The target was the Exonuclease V subunit from Gammaproteobacteria, or possibly one domain of it.

Target sequence: MAQDLIPRLDIEAVGVGEAAEALTMTPHHFPRGASPGTFLHSLFEELDFTQPVNPQWVQEKLELSGFETRWEPMLTRWLDSVLHVALNETGVSLSMLTEREKQVEMEFYLPIVQPLTAGELDALIRRYDPLSAGCPALDFMQVRGMLKGFIDLVFRYEGRYYLLDYKSNWLGEDSAAYTQTAMAAAMQAHRYDLQYQLYTLALHRYLRHRMTNYDYERHFGGVIYLFLRGVDSERPQQGIFTTRPAAALINQLDDMFAGEMSEVAQ

Starting nanobody, numbered sequentially along the chain: QVQLVESGGGLVQAGGSLRLSCAASGSIFSILIMGWYRQAPGKQRDFLAVINIDGGTNYADSVKGRFTISRDNAKNTAYLQMNSLKVEDTAVYYCAALLSGYPNYSYWGQGTQVTVSS

Co-folded model of the target and the binder:
């Protein structure tokens, strides 16, 4: 199945520097690579966000995943900090979200009815999203079939729906490196713009089907990317990248994936 | 709250040059990306060029080599130097920006007319 329309998976490159300061106990020095990234994501899949982080549970997770248990005190404090940081100007934090207010690992399906080229898709998203305009070109021939995946977290707060993605990318030695500029560059390099645009389309279709009075501008609150290693409660814009795709972009993506003639000047 | 204002448009002869400016004003923490777009009557808006806060650029193929984007971060201003202008470059030129905020927002200017006469 040639379903690789989705941006390159979040695979943290095998890190340099293992030799020297690997024993400094901060999130920035926690091991890097695909296995550590999967581990960090699994913590947020399993946590009850509304409860204090259990140190014994953290220790068990480390042991089961093959990591040194001396990381536990740092991870416990860090998870607690991440759960309580304000995610955006509304003041919402993960710790406010009960099971009724969220969906972890929301599965989605997006049929691609007609063959779709990278050029058509890339041109559309560059037209509406300045972040996308600065990205390297998408490089696939064409795709057709069923695009399927998982959104890390969907949640509702004060009548609006948000999608959130956890990123384990390493951007530097401490949280000061996780600036909006550095995160935007990482978004562009990995084409996470396409990821959040497709996630938004998936959620848009879901909400439109589920809600009788659905309105994108009223009910969609935006996209949140948590660069986990860099989240810092003292600097709320460090480690948190947010955006909200234009409704016009989502509507045209919807038409394109549904097999409309992809005519932007309809 | 935030406003982008284009200037420097006007009438120019084919083969000529023109420099557009886009000044951002209001309560701005930083501007992550600035860019230029254009729209001719009856056509879709076209991407032309973007520049990141650190100076990285990207251009549409149709203007590569003729147009140059630059920015002055201290003034929150982007420029588009347009050389070797053609009649086909006639359009309204729009500035766009991705502003750092909580959340980040995209803003668009009102546009400035560029007319290239033969």
């Amino acid at each position: 199945m040639a379903q690789d329309l989705i941006p390159r998976l979040d695979i943290e490159a095998v890190g340099v520097g293992e030799a020297a300061e690997a024993l400094t106990m901060t999130p920035h020095h926690f091991p890097r690579g695909a296995s550590p990234g999967t581990f960090l994501h699994s913590l947020f899949e399993e946590l009850d966000f509304t409860q204090p982080v259990n140190p014994q549970w953290v220790q068990e997770k480390l042991e089961l995943s093959g990591f040194e248990t001396r990381w536990e005190p740092m991870l416990t404090r860090w998870l607690d900090s991440v759960l309580h940081v304000a995610l955006n100007e509304t003041g919402v934090s993960l710790s406010m979200l009960t099971e009724r207010e969220k969906q972890v690992e929301m599965e989605f399906y997006l049929p691609i009815v007609q063959p779709l080229t990278a050029g058509e898709l890339d041109a559309l998203i560059r037209r509406y999203d300045p972040l996308s305009a600065g990205c390297p070109a998408l490089d696939f021939m064409q795709v057709r079939g069923m695009l399927k995946g998982f959104i890390d977290l969907v949640f509702r707060y004060e009548g609006r729906y948000y999608l959130l993605d956890y990123k384990s990318n390493w951007l530097g030695e401490d949280s000061a490196a996780y600036t909006q500029t550095a995160m935007a560059a990482a978004m562009q390099a990995h084409r996470y713009d396409l990821q959040y645009q497709l996630y938004t389309l998936a959620l848009h279709r879901y909400l439109r089907h589920r809600m009788t009075n659905y309105d994108y501008e009223r009910h969609f609150g935006g996209v949140i990317y948590l660069f986990l290693r860099g989240v810092d409660s003292e600097r709320p814009q460090q480690g948190i990248f947010t955006t909200r795709p234009a409704a016009a972009l989502i509507n045209q993506l919807d038409d394109m994936f549904a097999g409309e003639m992809s005519e932007v000047a309809q | 709250q935030v406003q982008l204002v284009e200037s420097g448009g006007g009438l120019v002869q084919a083969g000529g040059s023109l420099r557009l400016s886009c000044a951002a004003s209001g309560s701005i923490f930083s501007i992550l990306i600035m860019g230029w777009y254009r729209q001719a009557p009856g056509k879709q808006r076209d991407f032309l060029a973007v520049i990141n806060i650190d100076g990285g650029t990207n251009y549409a193929d149709s203007v590569k080599g003729r147009f140059t984007i630059s920015r002055d971060n201290a003034k929150n201003t982007a420029y588009l130097q347009m050389n070797s202008l053609k009649v086909e470059d006639t359009a309204v030129y729009y500035c766009a920006a991705l502003l750092s905020g909580y959340p980040n927002y995209s803003y668009w200017g009102q546009g400035t007319q560029v007319t290239v006469s033969s």

Plausible as they may sound, all the structures and binding effects that follow were computed rather than measured.

Now, when it came to L98Y/P103V, predicted binding got far worse. Both positions lay in the binder's CDR3, where L98 had rested against target L131, and P103 against target E89 and T242. The variant could not be placed reliably on the target. Tyrosine may have been too bulky, or the loop may have missed its rigid proline, but we could not separate the two effects. We kept the starting sequence as the working design.

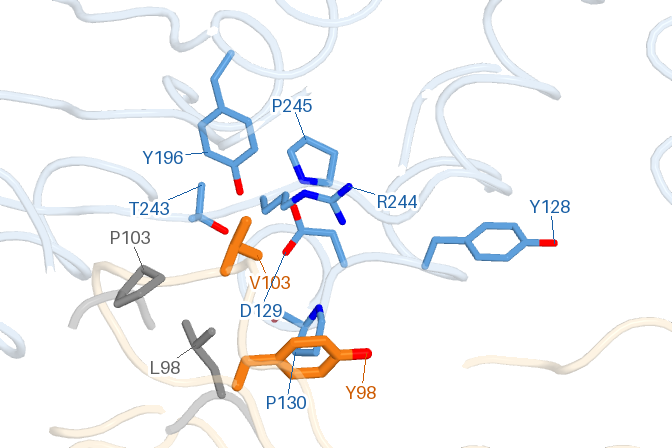
L98Y/P103V is laid onto the earlier design's pose near target P130 and T243, with old side chains gray, new ones orange and target residues blue. Dashes in these pictures mark polar contacts in a single prediction; the discussion ignores those that don't recur across predictions.

If I33L/Y105M was made, binding was predicted to be comparable. In the binder's CDR1, I33 had touched target P130 and L131, while leucine retained only L131. In CDR3, Y105 had just grazed target E89, and methionine found no lasting partner. Binder N104 gained a backbone-to-backbone hydrogen bond with target T242, so small gains and losses may have cancelled. Neither substitution was kept.

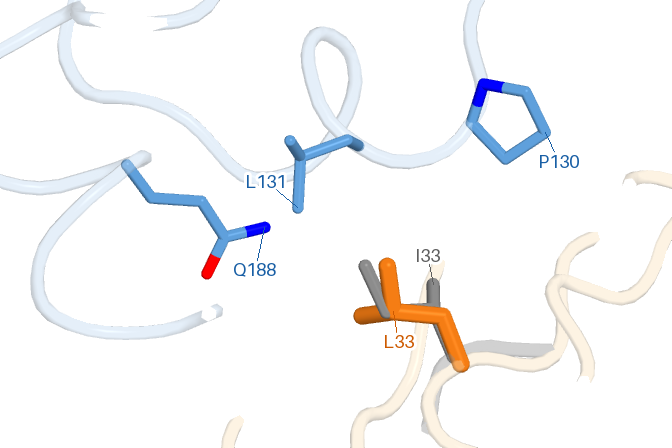
I33L is shown with target P130, L131 and Q188.

Here Y102F lowered predicted binding sharply. This CDR3 tyrosine had lain along target L87, N88 and E89, hydrogen bonding to the backbone of A86 and N88. With phenylalanine, no trustworthy complex emerged. The only chemical difference was the hydroxyl, which suggests that a ring of this size needed that polar anchor. Tyrosine stayed.

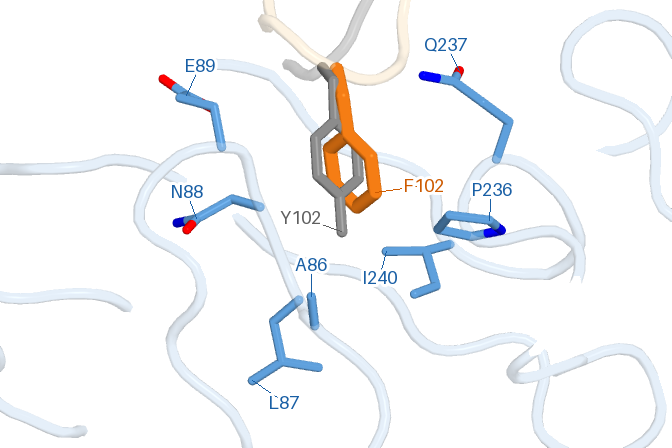
Y102F is shown beside target A86 through E89, P236 and Q237.

In the L32F variant, the binder's modelled hold on the target was much weaker. L32, in CDR1, had leaned on Q180 in a target helix, and with phenylalanine the binder's placement became uncertain. A rigid aromatic ring perhaps fitted this surface less well than a smaller, branched side chain. We kept leucine.

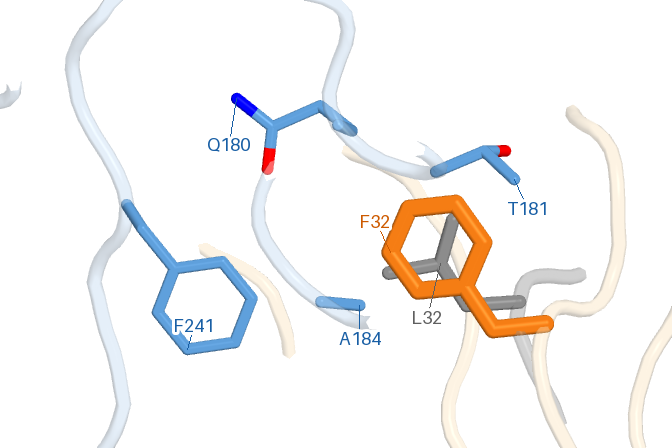
L32F is shown with target Q180, T181, A184 and F241.

When it came to Y102I/N104S, predicted binding again got far worse, and no dependable pose was found. Isoleucine removed both the ring and the hydroxyl that had engaged the target's A86 to E89 loop. Serine shortened binder N104, which had hydrogen bonded to target Q180 and T242. Either loss could have mattered, and the pair was discarded.

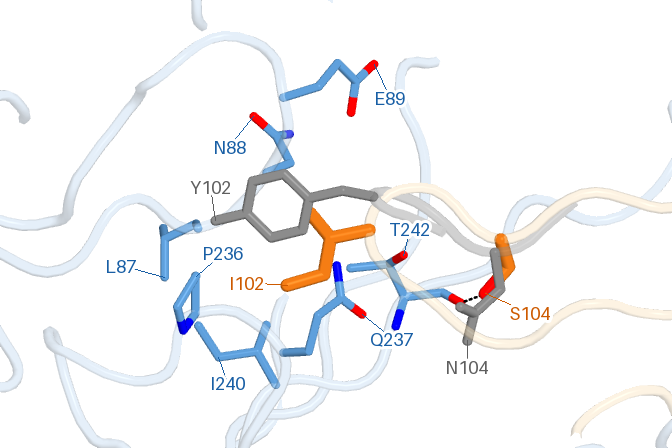
Y102I/N104S is shown near target L87, N88, E89 and T242.

If Y102W was made, binding was expected to be better. Tryptophan gave up the tyrosine's hydrogen bonds, but it covered target A86 through E89 and also reached P236 and Q237. Nearby, binder N104 gained contact with target F241 and a backbone-to-backbone hydrogen bond with T242. The broader ring plausibly buried enough surface to repay the lost hydroxyl, as phenylalanine could not. This variant became the working design.

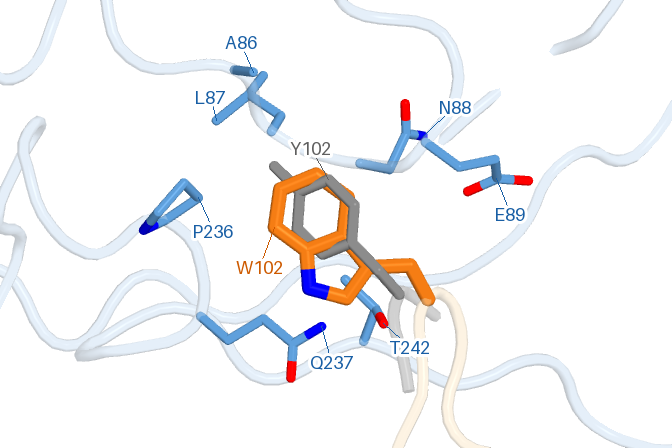
Y102W is shown with target A86 through E89, P236 and Q237.

Here D54V greatly lowered predicted binding. D54, in the binder's CDR2, had made no stable contact with the target, yet the valine variant had no convincing pose. The contacts did not explain this, although a β-branched residue might have disturbed the loop's turn. Aspartate stayed.

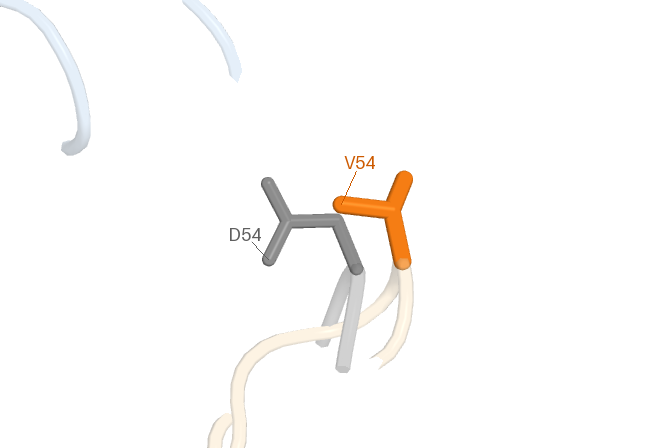
D54V is shown with no target residue close enough to draw.

In the L98A variant, the binder's computed hold was much weaker. Alanine cut away most of the side chain that had met target L131, and the complex could no longer be modelled with confidence. Since this substitution came alone, we could infer that position 98 needed more than a methyl group. It was dropped.

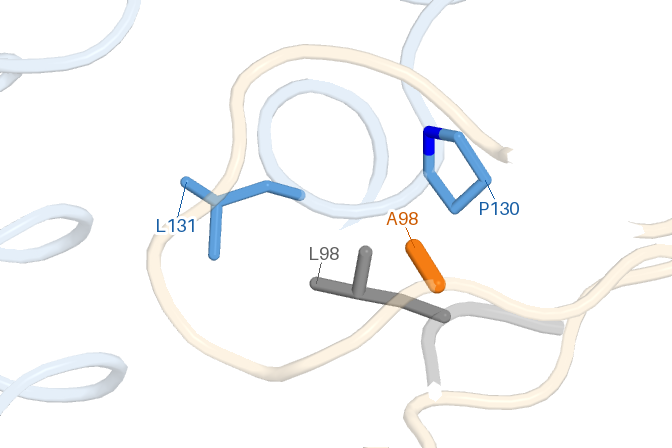
L98A is laid onto the earlier design's pose beside target P130 and L131.

Now, with L32Y, predicted binding got far worse. In place of leucine's contact with target Q180, tyrosine touched L131, T181, A184 and Q188, and hydrogen bonded to Q188. Elsewhere, binder P103 picked up target E89, but binder I53 lost target T181, P103 lost T242, and N104 lost its backbone-to-backbone bond with T242. So a residue could gain contacts while the interface as a whole suffered. As with phenylalanine, the ring probably displaced the binder, and we kept leucine.

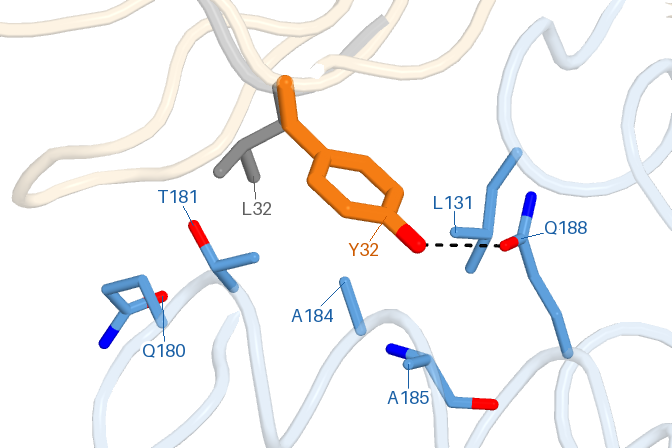
L32Y is shown with target L131, Q180, T181, A184 and Q188.

If F29T/L98Q was made, binding was predicted to be about the same. F29, in the binder's CDR1, had only brushed target Q237, and threonine made no persistent contact. Glutamine at 98 skimmed target D129, L131 and T243, while binder S106 lost target P130. Set beside alanine and tyrosine, this hinted that medium size mattered more at 98 than strict hydrophobicity, though the second substitution clouded the comparison. The working design stood.

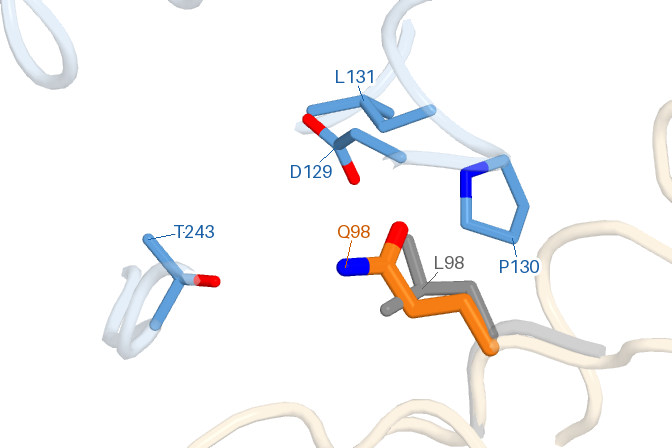
L98Q is shown with target D129, P130, L131 and T243.

Here W102Y/N104S lowered predicted binding by a wide margin. Tyrosine recovered its hydrogen bonds to the backbone of target A86 and N88 and reached P236, Q237 and I240, but left E89. Serine kept hydrogen bonds to target T242 and touched T243, but lost Q180 and F241. Binder P103 also lost T242, and new hydrogen bonds from binder Q44 and N52 to target Q252 and G134, respectively, did not compensate. Serine was probably too short to span Q180 and T242, though undoing the tryptophan may also have been costly. We kept W102 and N104.

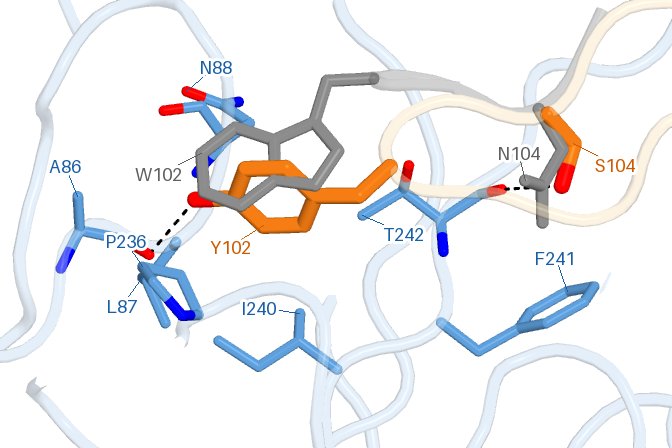
W102Y/N104S is shown near target A86, N88, F241 and T242.

In the P103I/S106T variant, the binder's predicted hold was stronger. Proline had touched only target T242, whereas isoleucine lay along T242, T243 and R244. Threonine at 106 met target P130, just as serine had. Binder W102 let go of target A86, but its backbone gained a hydrogen bond to T242, and the backbone of N104 gained one to T243. CDR3 seemed to have settled more closely against this stretch of the target, although neither substitution was tested alone. Both entered the working design.

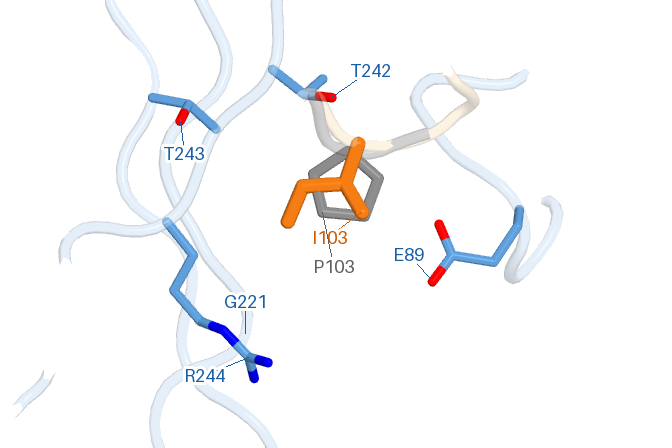
P103I is shown with target T242, T243 and R244.

When it came to G101L/I103K, predicted binding got much worse. Binder G101 had scarcely reached target Q237, and leucine made a backbone hydrogen bond to it. Lysine, however, abandoned target T242, T243 and R244 for E89. Binder W102 and N104 regained contact with target A86 and T242, respectively. A positive charge may have been unwelcome beside R244, or the loop may have needed glycine's flexibility. Neither substitution was carried forward.

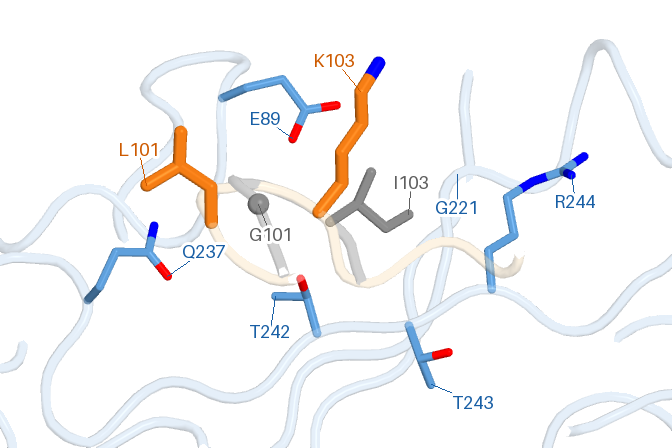
G101L/I103K is shown near target E89, Q237, T242 and R244.

If S30I was made, binding was expected to be better. Neither serine nor isoleucine at this CDR1 position stayed in touch with the target, so the contacts gave no explanation. An indirect effect on the loop's shape was possible. We kept the substitution.

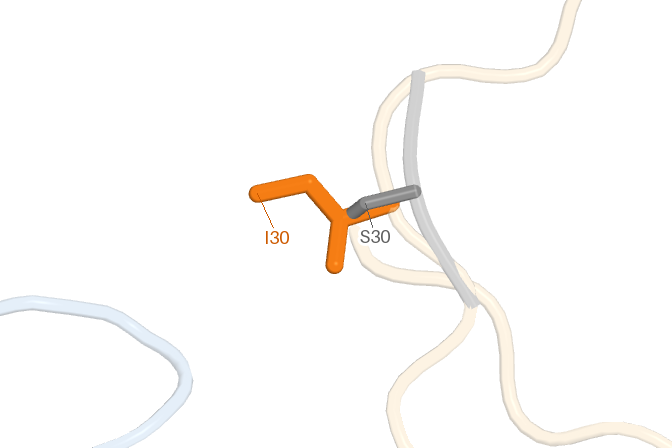
S30I is shown with no target residue near enough to draw.

The best design overall therefore carried S30I/Y102W/P103I/S106T. It had a confidently modelled interface and was predicted to bind far better than the starting nanobody.

Final sequence: QVQLVESGGGLVQAGGSLRLSCAASGSIFIILIMGWYRQAPGKQRDFLAVINIDGGTNYADSVKGRFTISRDNAKNTAYLQMNSLKVEDTAVYYCAALLSGWINYTYWGQGTQVTVSS

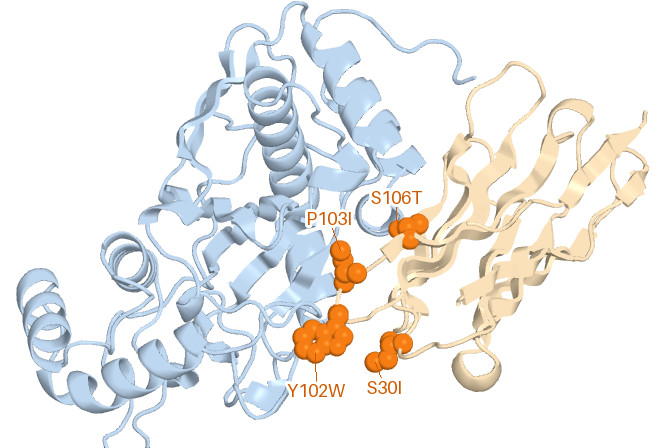
The final complex is shown with the target pale blue, the binder pale orange and the side chains that differ from the start as orange spheres.

So what did this target want? Above all, the predictions favored a CDR3 seated against target F241 to R244. That meant a broad tryptophan at binder position 102, between target N88/E89 and P236/Q237, and an asparagine at 104 linking target Q180 with T242. They also favored isoleucine at 103 together with threonine at 106, and, for unclear reasons, isoleucine at 30.

Elsewhere they favored medium-sized side chains, with binder L32 against target Q180 and A184, and binder I33 and L98 around target L131. Binder Y37 and Q44 met target R126 and R127, binder F47, V50 and N58 met A133, and binder I53 and S100 met T181 and Q180, although none of these positions was varied.

The predictions argued against aromatic rings at binder position 32, valine at 54, alanine at 98 and phenylalanine at 102. Tyrosine at 98, leucine at 101, isoleucine at 102, valine or lysine at 103 and serine at 104 also warranted caution, though each fared poorly only alongside another substitution.